# Stepwise replacements in a minibinder against a small secreted protein from Clavicipitaceae

Target, a small secreted protein from Clavicipitaceae (possibly a single domain of it): MKATQTILAGLVAASSAMAAPARAIQSGDVVRTKAAFQAQFSPAPVPKWTVEEVQRACAPDDGSCTWHLLIDTHVAGKTDVNFVVDGPGASRNNGGPQDFGDFTITSGYDPAGFTTFSAVDNKDGLIAFPAYSDAEVANGNVAAARDYDVYYLSS

Starting binder, 89 residues: MKRSELAKEFIRALEELADELLELLAEVADDGDEEAFLPLSRELNIVFLLMIARYHRKGIDREEFSKAQSVFNSFQKRLDEIYEERKKQ

Predicted structure:
């Protein structure tokens, strides 16, 4: 319990200097794992990708959800994405890889109420992680256009 | 050949990471601190997505991808159970 609270405080403030408790996987271990992972990819010298016209439509029985995204790289034009997550419970499910033009899109649902995509540009080996909360796409809402940092997908 | 051995090592590493993170998140859930749970869960989801995308880009076959997807789905299912249990407290 007490070690958990210390770990929790460290993880919540991710970049904060929190002392490690008795447990080896405290915030320091998570930070090292993230740093080692992030060291394997770096920001690419390209414009941020603008993802716009983002909308999710789910069947009333939650048996499927379709996401519409428009990905603008500002160098190769816009890619129209119509990504499907199948159920049951599609609104809280992960979506497997689907191809749209040069992009391969995968999605992961976070139980905290977010959907995160991995959007891979296969031509240039680039990746970005668009993410949208359940609130942003509730009731057929169209989420605001948002820019995303672009990274090399390392070898 | 090396691709099948690489797939086995990747899936083992993903399972180990998931086990460590689920143990940590279960301890967080015992404390009932929802605010700390959210940032951790978000970061881990991104890490898993990046790992899967990298593996997919290197041309893993359908069976290898299915195994990686199964590990990710199991991890997400365990997270959902922990999160739903926290809501009842």
């Amino acid at each position: 319990m007490k070690a958990t609270q210390t770990i929790l405080a460290g993880l919540v403030a991710a970049s904060s200097a929190m002392a490690a408790p008795a447990r080896a996987i405290q915030s320091g271990d998570v930070v090292r794992t993230k740093a080692a992972f992030q060291a394997q990819f770096s920001p690419a010298p390209v414009p941020k990708w603008t993802v716009e016209e983002v909308q999710r439509a789910c069947a009333p029985d939650d048996g499927s959800c379709t996401w519409h995204l428009l990905i603008d790289t500002h160098v190769a034009g816009k890619t129209d994405v119509n990504f499907v997550v199948d159920g049951p419970g599609a609104s809280r499910n992960n979506g497997g890889p689907q191809d749209f033009g040069d992009f391969t899109i995968t999605s992961g649902y976070d139980p905290a109420g977010f959907t995160t995509f991995s959007a891979v540009d296969n031509k240039d080996g680039l990746i970005a992680f668009p993410a949208y909360s359940d609130a942003e796409v509730a009731n057929g809402n169209v989420a605001a256009a948002r820019d995303y940092d672009v990274y090399y997908l390392s070898s | 050949m090396k691709r099948s051995e690489l797939a086995k090592e990747f899936i083992r590493a993903l399972e180990e990471l998931a086990d460590e993170l689920l143990e940590l998140l279960a301890e967080v859930a015992d404390d009932g601190d929802e605010e700390a749970f959210l940032p951790l869960s978000r970061e881990l989801n991104i890490v898993f997505l990046l790992m899967i995308a990298r593996y997919h880009r290197k041309g893993i076959d359908r069976e290898e991808f299915s195994k990686a997807q199964s590990v990710f789905n199991s991890f997400q299912k365990r997270l959902d159970e922990i999160y739903e249990e926290r809501k009842k407290q």

The site spanned a sheet on the target, including Thr106 to Asp110, the neighbouring loops bearing Asn94, Pro111 and Leu153, and a helix bearing Lys34 and Phe37. The binder faced it mainly with its second and third helices. All structures and binding changes described here were computed, and none was observed experimentally. Each step was made on, and compared with, the best design so far, called the reference.

## Step 1: glutamine 76 to threonine

With glutamine 76 changed to threonine, the complex was predicted to be much tighter than with the starting binder. In the third helix, Gln76 had hydrogen-bonded to the backbone of target Tyr109. Thr76 instead hydrogen-bonded to target Asn94 and packed against it, as the pose shifted. A short, branched side chain offering both a hydroxyl and a methyl group may have suited this loop. The design became the reference.

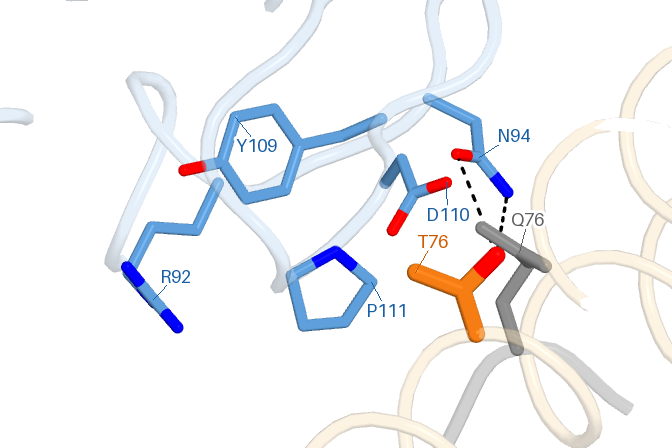
Glutamine 76 to threonine near target Asn94 and Tyr109, with the old side chain gray, the new one orange and target residues blue. Dashes in these pictures mark polar contacts in a single prediction; a bond that most other predictions lack is treated as absent in the text.

## Step 2: glutamate 16 to arginine, leucine 49 to proline

Changing glutamate 16 to arginine and leucine 49 to proline was expected to weaken binding greatly. No reliable binding mode emerged. Glu16, in the first helix, had made no lasting target contact, whereas Leu49, in the second, had rested on target Thr106, Ser107 and Thr116. Proline lacks the backbone hydrogen that a helix needs, making it the likelier cause, although neither replacement was tested alone.

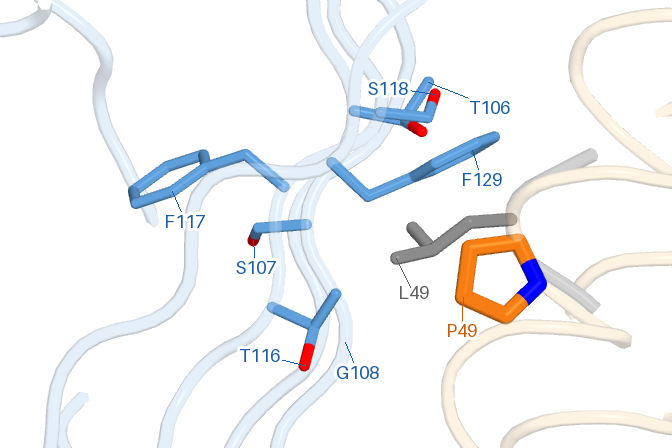
Leucine 49 to proline near target Thr106, Ser107 and Thr116.

## Step 3: leucine 21 to histidine

When the binder carried leucine 21 to histidine, its predicted affinity fell sharply. Leu21, in the first helix, had no persistent contact with the target. His21 reached target Thr33, but the pose moved and binder Leu40 left target Ile25. The leucine may have supported the binder's own fold, a role that a polar ring would fill poorly.

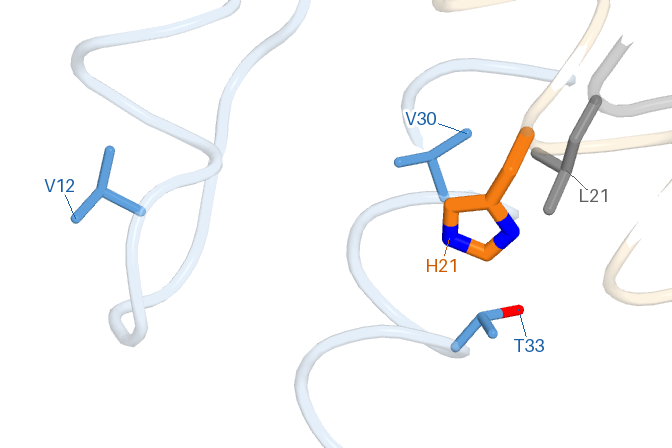
Leucine 21 to histidine near target Val30 and Thr33.

## Step 4: proline 39 to glutamate, leucine 50 to tyrosine

With proline 39 to glutamate and leucine 50 to tyrosine included, the binder was predicted to outbind the reference. Both lay in the second helix. Pro39 had made no regular contact, while Glu39 formed a salt bridge with target Lys34. Leu50 had touched only target Phe41; Tyr50 also reached Ile127, Phe129 and Leu153 and hydrogen-bonded to Ser154, consistent with a ring filling a hydrophobic pocket with a polar rim.

The pose shifted, bringing binder Leu38 onto target Pro111 and binder Arg42 into a salt bridge with target Asp110. The contributions of the two replacements could not be separated, and both were carried forward.

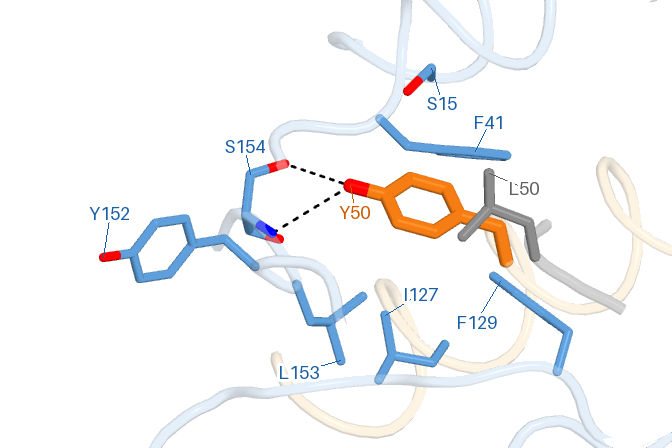
Leucine 50 to tyrosine near target Phe41, Ile127, Phe129, Leu153 and Ser154.

## Step 5: serine 41 to aspartate, glutamate 43 to glutamine

The complex bearing serine 41 to aspartate and glutamate 43 to glutamine was modelled as much looser than the reference. Ser41 had only grazed target Asp110 and Pro111, and Asp41 put a negative charge beside Asp110. Gln43 kept the contact with target Lys34 and added Phe37, but lacked the charge complementing the lysine. Binder Leu38 left target Pro111 and Ala112. Either electrostatic change could have contributed.

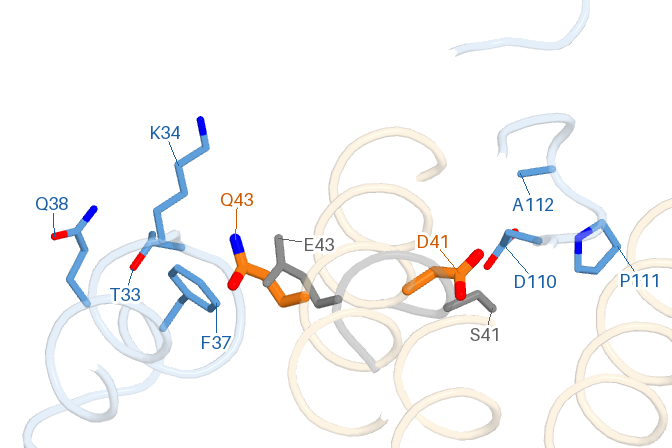
Serine 41 to aspartate and glutamate 43 to glutamine near target Lys34, Phe37 and Asp110.

## Step 6: leucine 40 to valine, alanine 53 to glutamate

Replacing leucine 40 with valine and alanine 53 with glutamate was expected to weaken binding severely. The binder could no longer be placed with confidence. Leu40 had brushed target Val30, and Ala53 had packed against target Leu153. A larger, charged group may not have fitted there, though valine, which favors helices less than leucine does, may have shared the responsibility.

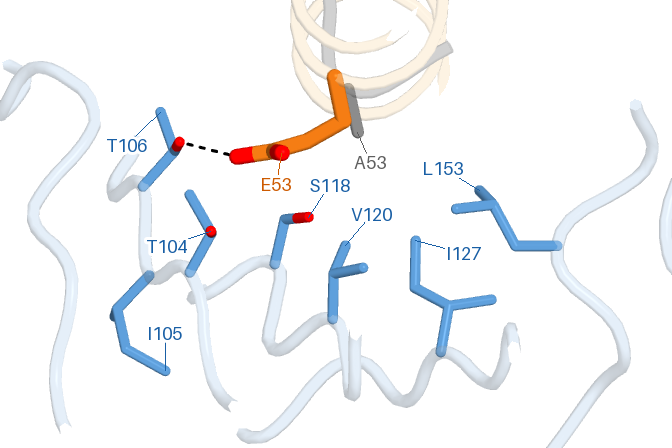
Alanine 53 to glutamate near target Val120, Ile127 and Leu153.

## Step 7: glutamine 69 to lysine

With glutamine 69 changed to lysine, computed affinity dropped steeply. Gln69, in the third helix, had lightly touched target Asn94 to Pro97 and Thr106. Lys69 hydrogen-bonded to the backbone of target Gly96, but binder Thr76 stopped packing on Asn94 and the bridge from binder Arg42 to target Asp110 disappeared. The new bond apparently did not repay those losses.

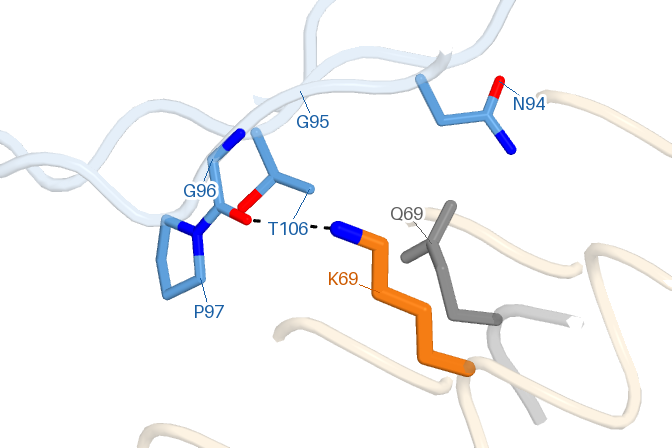
Glutamine 69 to lysine near target Asn94, Gly96 and Pro97.

## Step 8: threonine 76 to asparagine

A binder containing threonine 76 to asparagine was predicted to underperform the reference by a wide margin. Asn76 kept the threonine's contacts with target Asn94 and added a hydrogen bond to the Tyr109 backbone, yet binder Arg42 lost its bridge to target Asp110. Both amides tried here bonded to Tyr109 and fared worse than threonine, suggesting that shape mattered more than an extra bond.

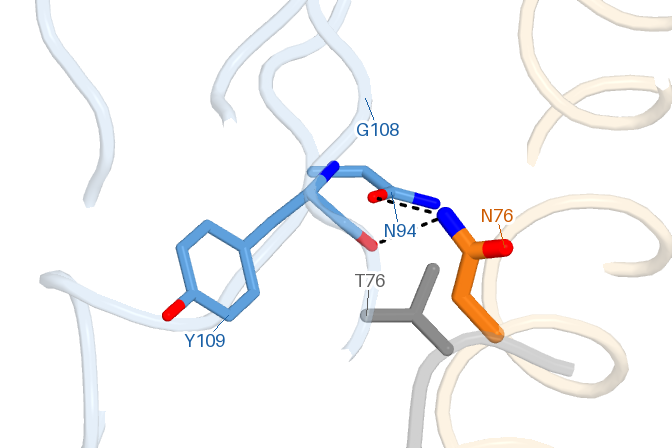
Threonine 76 to asparagine near target Asn94, Gly108 and Tyr109.

## Step 9: asparagine 45 to aspartate

The complex with asparagine 45 changed to aspartate was predicted to be far looser than the reference. Asn45, in the second helix, had hydrogen-bonded to the backbone of target Tyr109. Asp45 lost that bond and lay against target Asp110, while binder Leu38 came away from target Pro111 and Ala112. Since the side chains were nearly alike in size, charge repulsion and the missing hydrogen-bond donor were plausible causes.

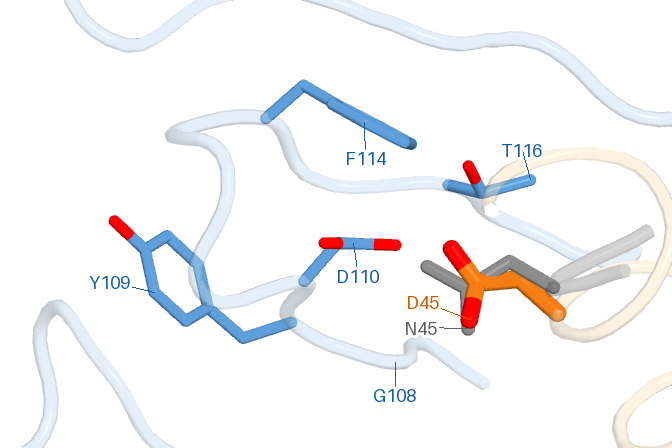
Asparagine 45 to aspartate near target Gly108, Tyr109 and Asp110.

## Step 10: leucine 17 to glutamine

Leucine 17 to glutamine was expected to leave binding about as it was. Both side chains packed on target Leu11 from the first helix, so this contact did not seem to require a hydrophobic residue. The reference kept Leu17.

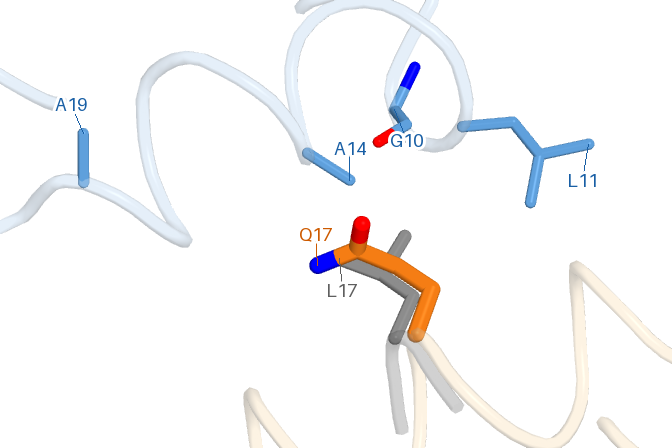
Leucine 17 to glutamine near target Leu11 and Ala14.

## Step 11: arginine 42 to lysine, valine 47 to glutamine

When the binder carried arginine 42 to lysine and valine 47 to glutamine, its modelled affinity fell markedly. Arg42 had bridged to target Asp110 and packed on Ala112 and Phe114; Lys42 retained only Phe114. Gln47, also in the second helix, stayed on target Phe37 and traded Leu11 for a hydrogen bond to target Gln40. Positive charge alone did not preserve the bridge, although the paired change left the cause of the decline uncertain.

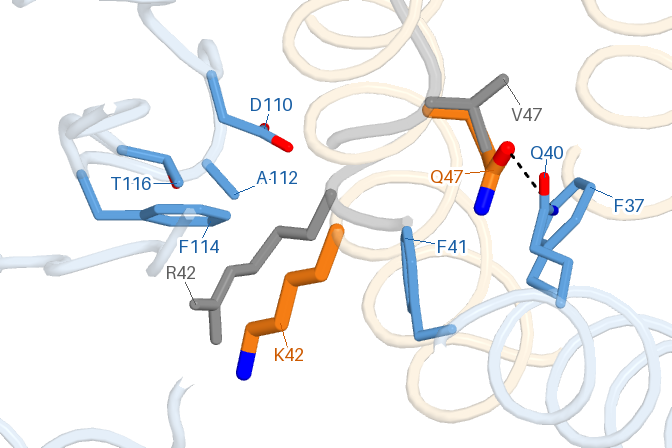
Arginine 42 to lysine and valine 47 to glutamine near target Phe37, Gln40, Asp110 and Phe114.

## Step 12: leucine 21 to aspartate

With leucine 21 to aspartate included, the binder was predicted to fall well short of the reference. Neither residue held a target contact, but the pose shifted, separating binder Leu38 from target Pro111 and breaking the Arg42 salt bridge. Together with the histidine result, this suggested an indirect, structural need for a hydrophobic side chain.

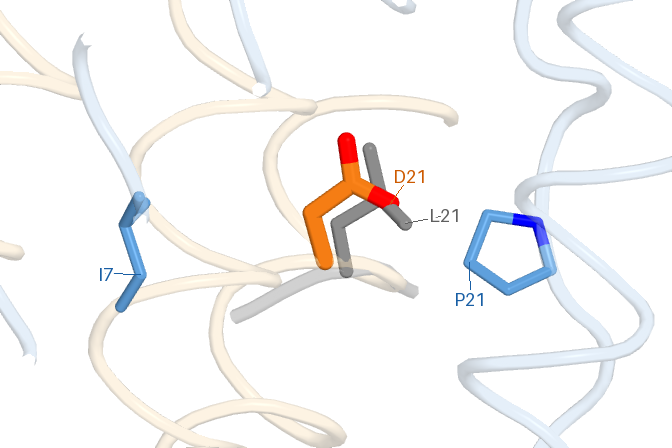
Leucine 21 to aspartate near target Ile7 and Pro21.

## Step 13: arginine 42 to methionine, valine 47 to serine

The complex bearing arginine 42 to methionine and valine 47 to serine was computed to be much looser than the reference. Met42 packed on target Ile25, Val30 and Phe114 but could not form the bridge to Asp110. The smaller Ser47 only skimmed target Leu11 and Phe37, against which valine had packed. The new hydrophobic contacts apparently did not offset the combined losses.

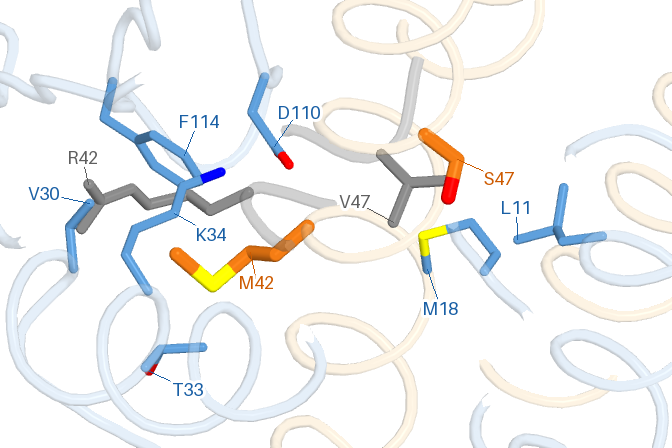
Arginine 42 to methionine and valine 47 to serine near target Leu11, Val30, Asp110 and Phe114.

## Step 14: aspartate 33 to glutamate

Aspartate 33 to glutamate was expected to leave binding essentially unchanged. Asp33, in a binder loop, had hydrogen-bonded to target Ser27, whereas Glu33 made no stable contact. That bond probably contributed little, and the reference was retained.

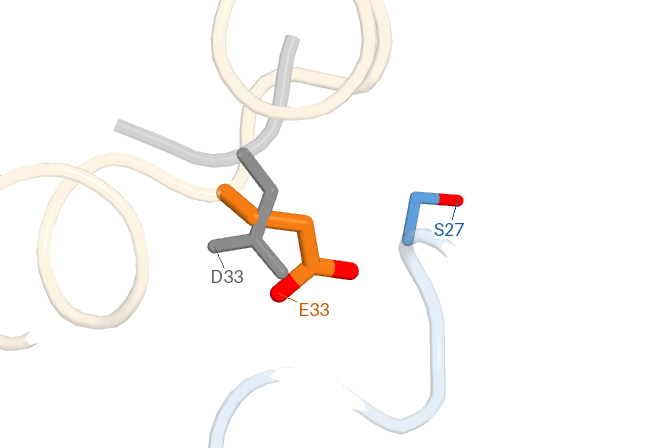
Aspartate 33 to glutamate near target Ser27.

## Step 15: leucine 17 to alanine, valine 47 to glutamate

When the binder carried leucine 17 to alanine and valine 47 to glutamate, its predicted affinity rose. Both positions gave up target Leu11, while Glu47 remained against target Phe37. The pose shifted and binder Ser41 settled on target Pro111. These contacts did not clearly explain the gain, and neither replacement was isolated. The design became the reference.

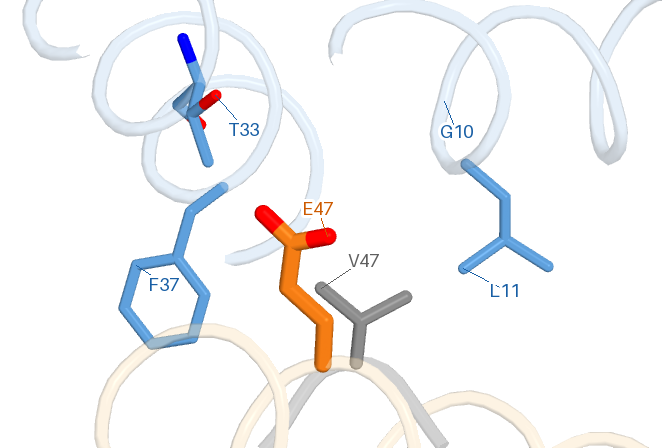
Valine 47 to glutamate near target Leu11, Thr33 and Phe37.

## Step 16: arginine 42 to glutamate, asparagine 45 to methionine

With arginine 42 to glutamate and asparagine 45 to methionine, the binder was predicted to lag far behind the reference. Glu42 lost target Asp110 and Ala112, keeping only Phe114. Met45 still packed on target Gly108 and Asp110 but lacked the hydrogen bond that Asn45 had made, in this reference, to the Gly108 backbone. Binder Phe37, Leu38 and Ser41 all left target Pro111. Removing both polar anchors probably loosened this region.

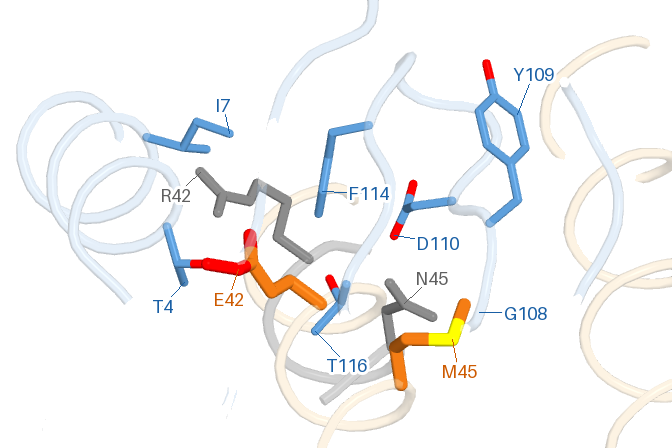
Arginine 42 to glutamate and asparagine 45 to methionine near target Gly108, Asp110 and Phe114.

## The final design and what the target favored

The best design overall came from step 15: MKRSELAKEFIRALEEAADELLELLAEVADDGDEEAFLELSRELNIEFLYMIARYHRKGIDREEFSKAQSVFNSFTKRLDEIYEERKKQ

It carried Ala17, Glu39, Glu47, Tyr50 and Thr76, had a confidently modelled interface, and was predicted to bind far more tightly than the starting binder.

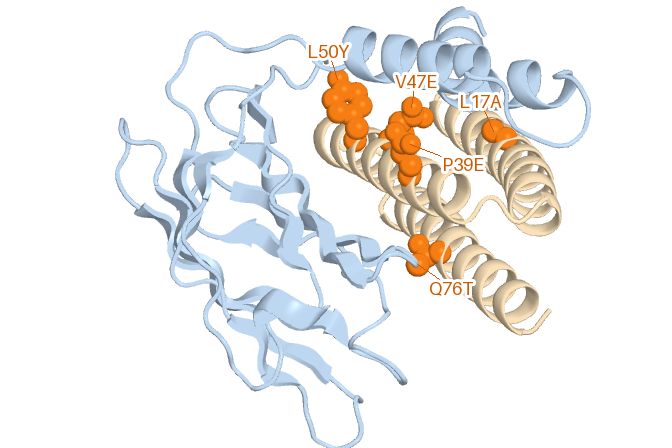
The final complex, with the target pale blue, the binder pale orange and side chains that differ from the start as orange spheres.

The predictions favored a second helix combining hydrophobic packing with well-placed polar groups. Binder Tyr50 filled the pocket of target Phe41, Ile127, Phe129 and Leu153 and bonded to Ser154, with a small Ala53 nearby and Leu49 on the sheet. Binder Arg42 paired with target Asp110, and the neutral amide of Asn45 bonded to the adjacent backbone. Binder Phe37, Leu38 and Ser41 covered target Pro111, while Glu43, rather than Glu39, bridged to target Lys34 in the final model. On the third helix, the short, branched Thr76 was preferred against target Asn94, and binder Asp80 paired with target Arg92.

The predictions disfavored acidic residues near target Asp110, polar residues at binder position 21, lysine at 69 and amides at 76. Proline at 49, glutamate at 53 and substitutes for Arg42 also appeared best avoided, though each was tried only alongside another replacement. Binder positions 17 and 33 were more tolerant. Overall, the models favored preserving the contacts around target Asp110 and Pro111 over adding isolated hydrogen bonds.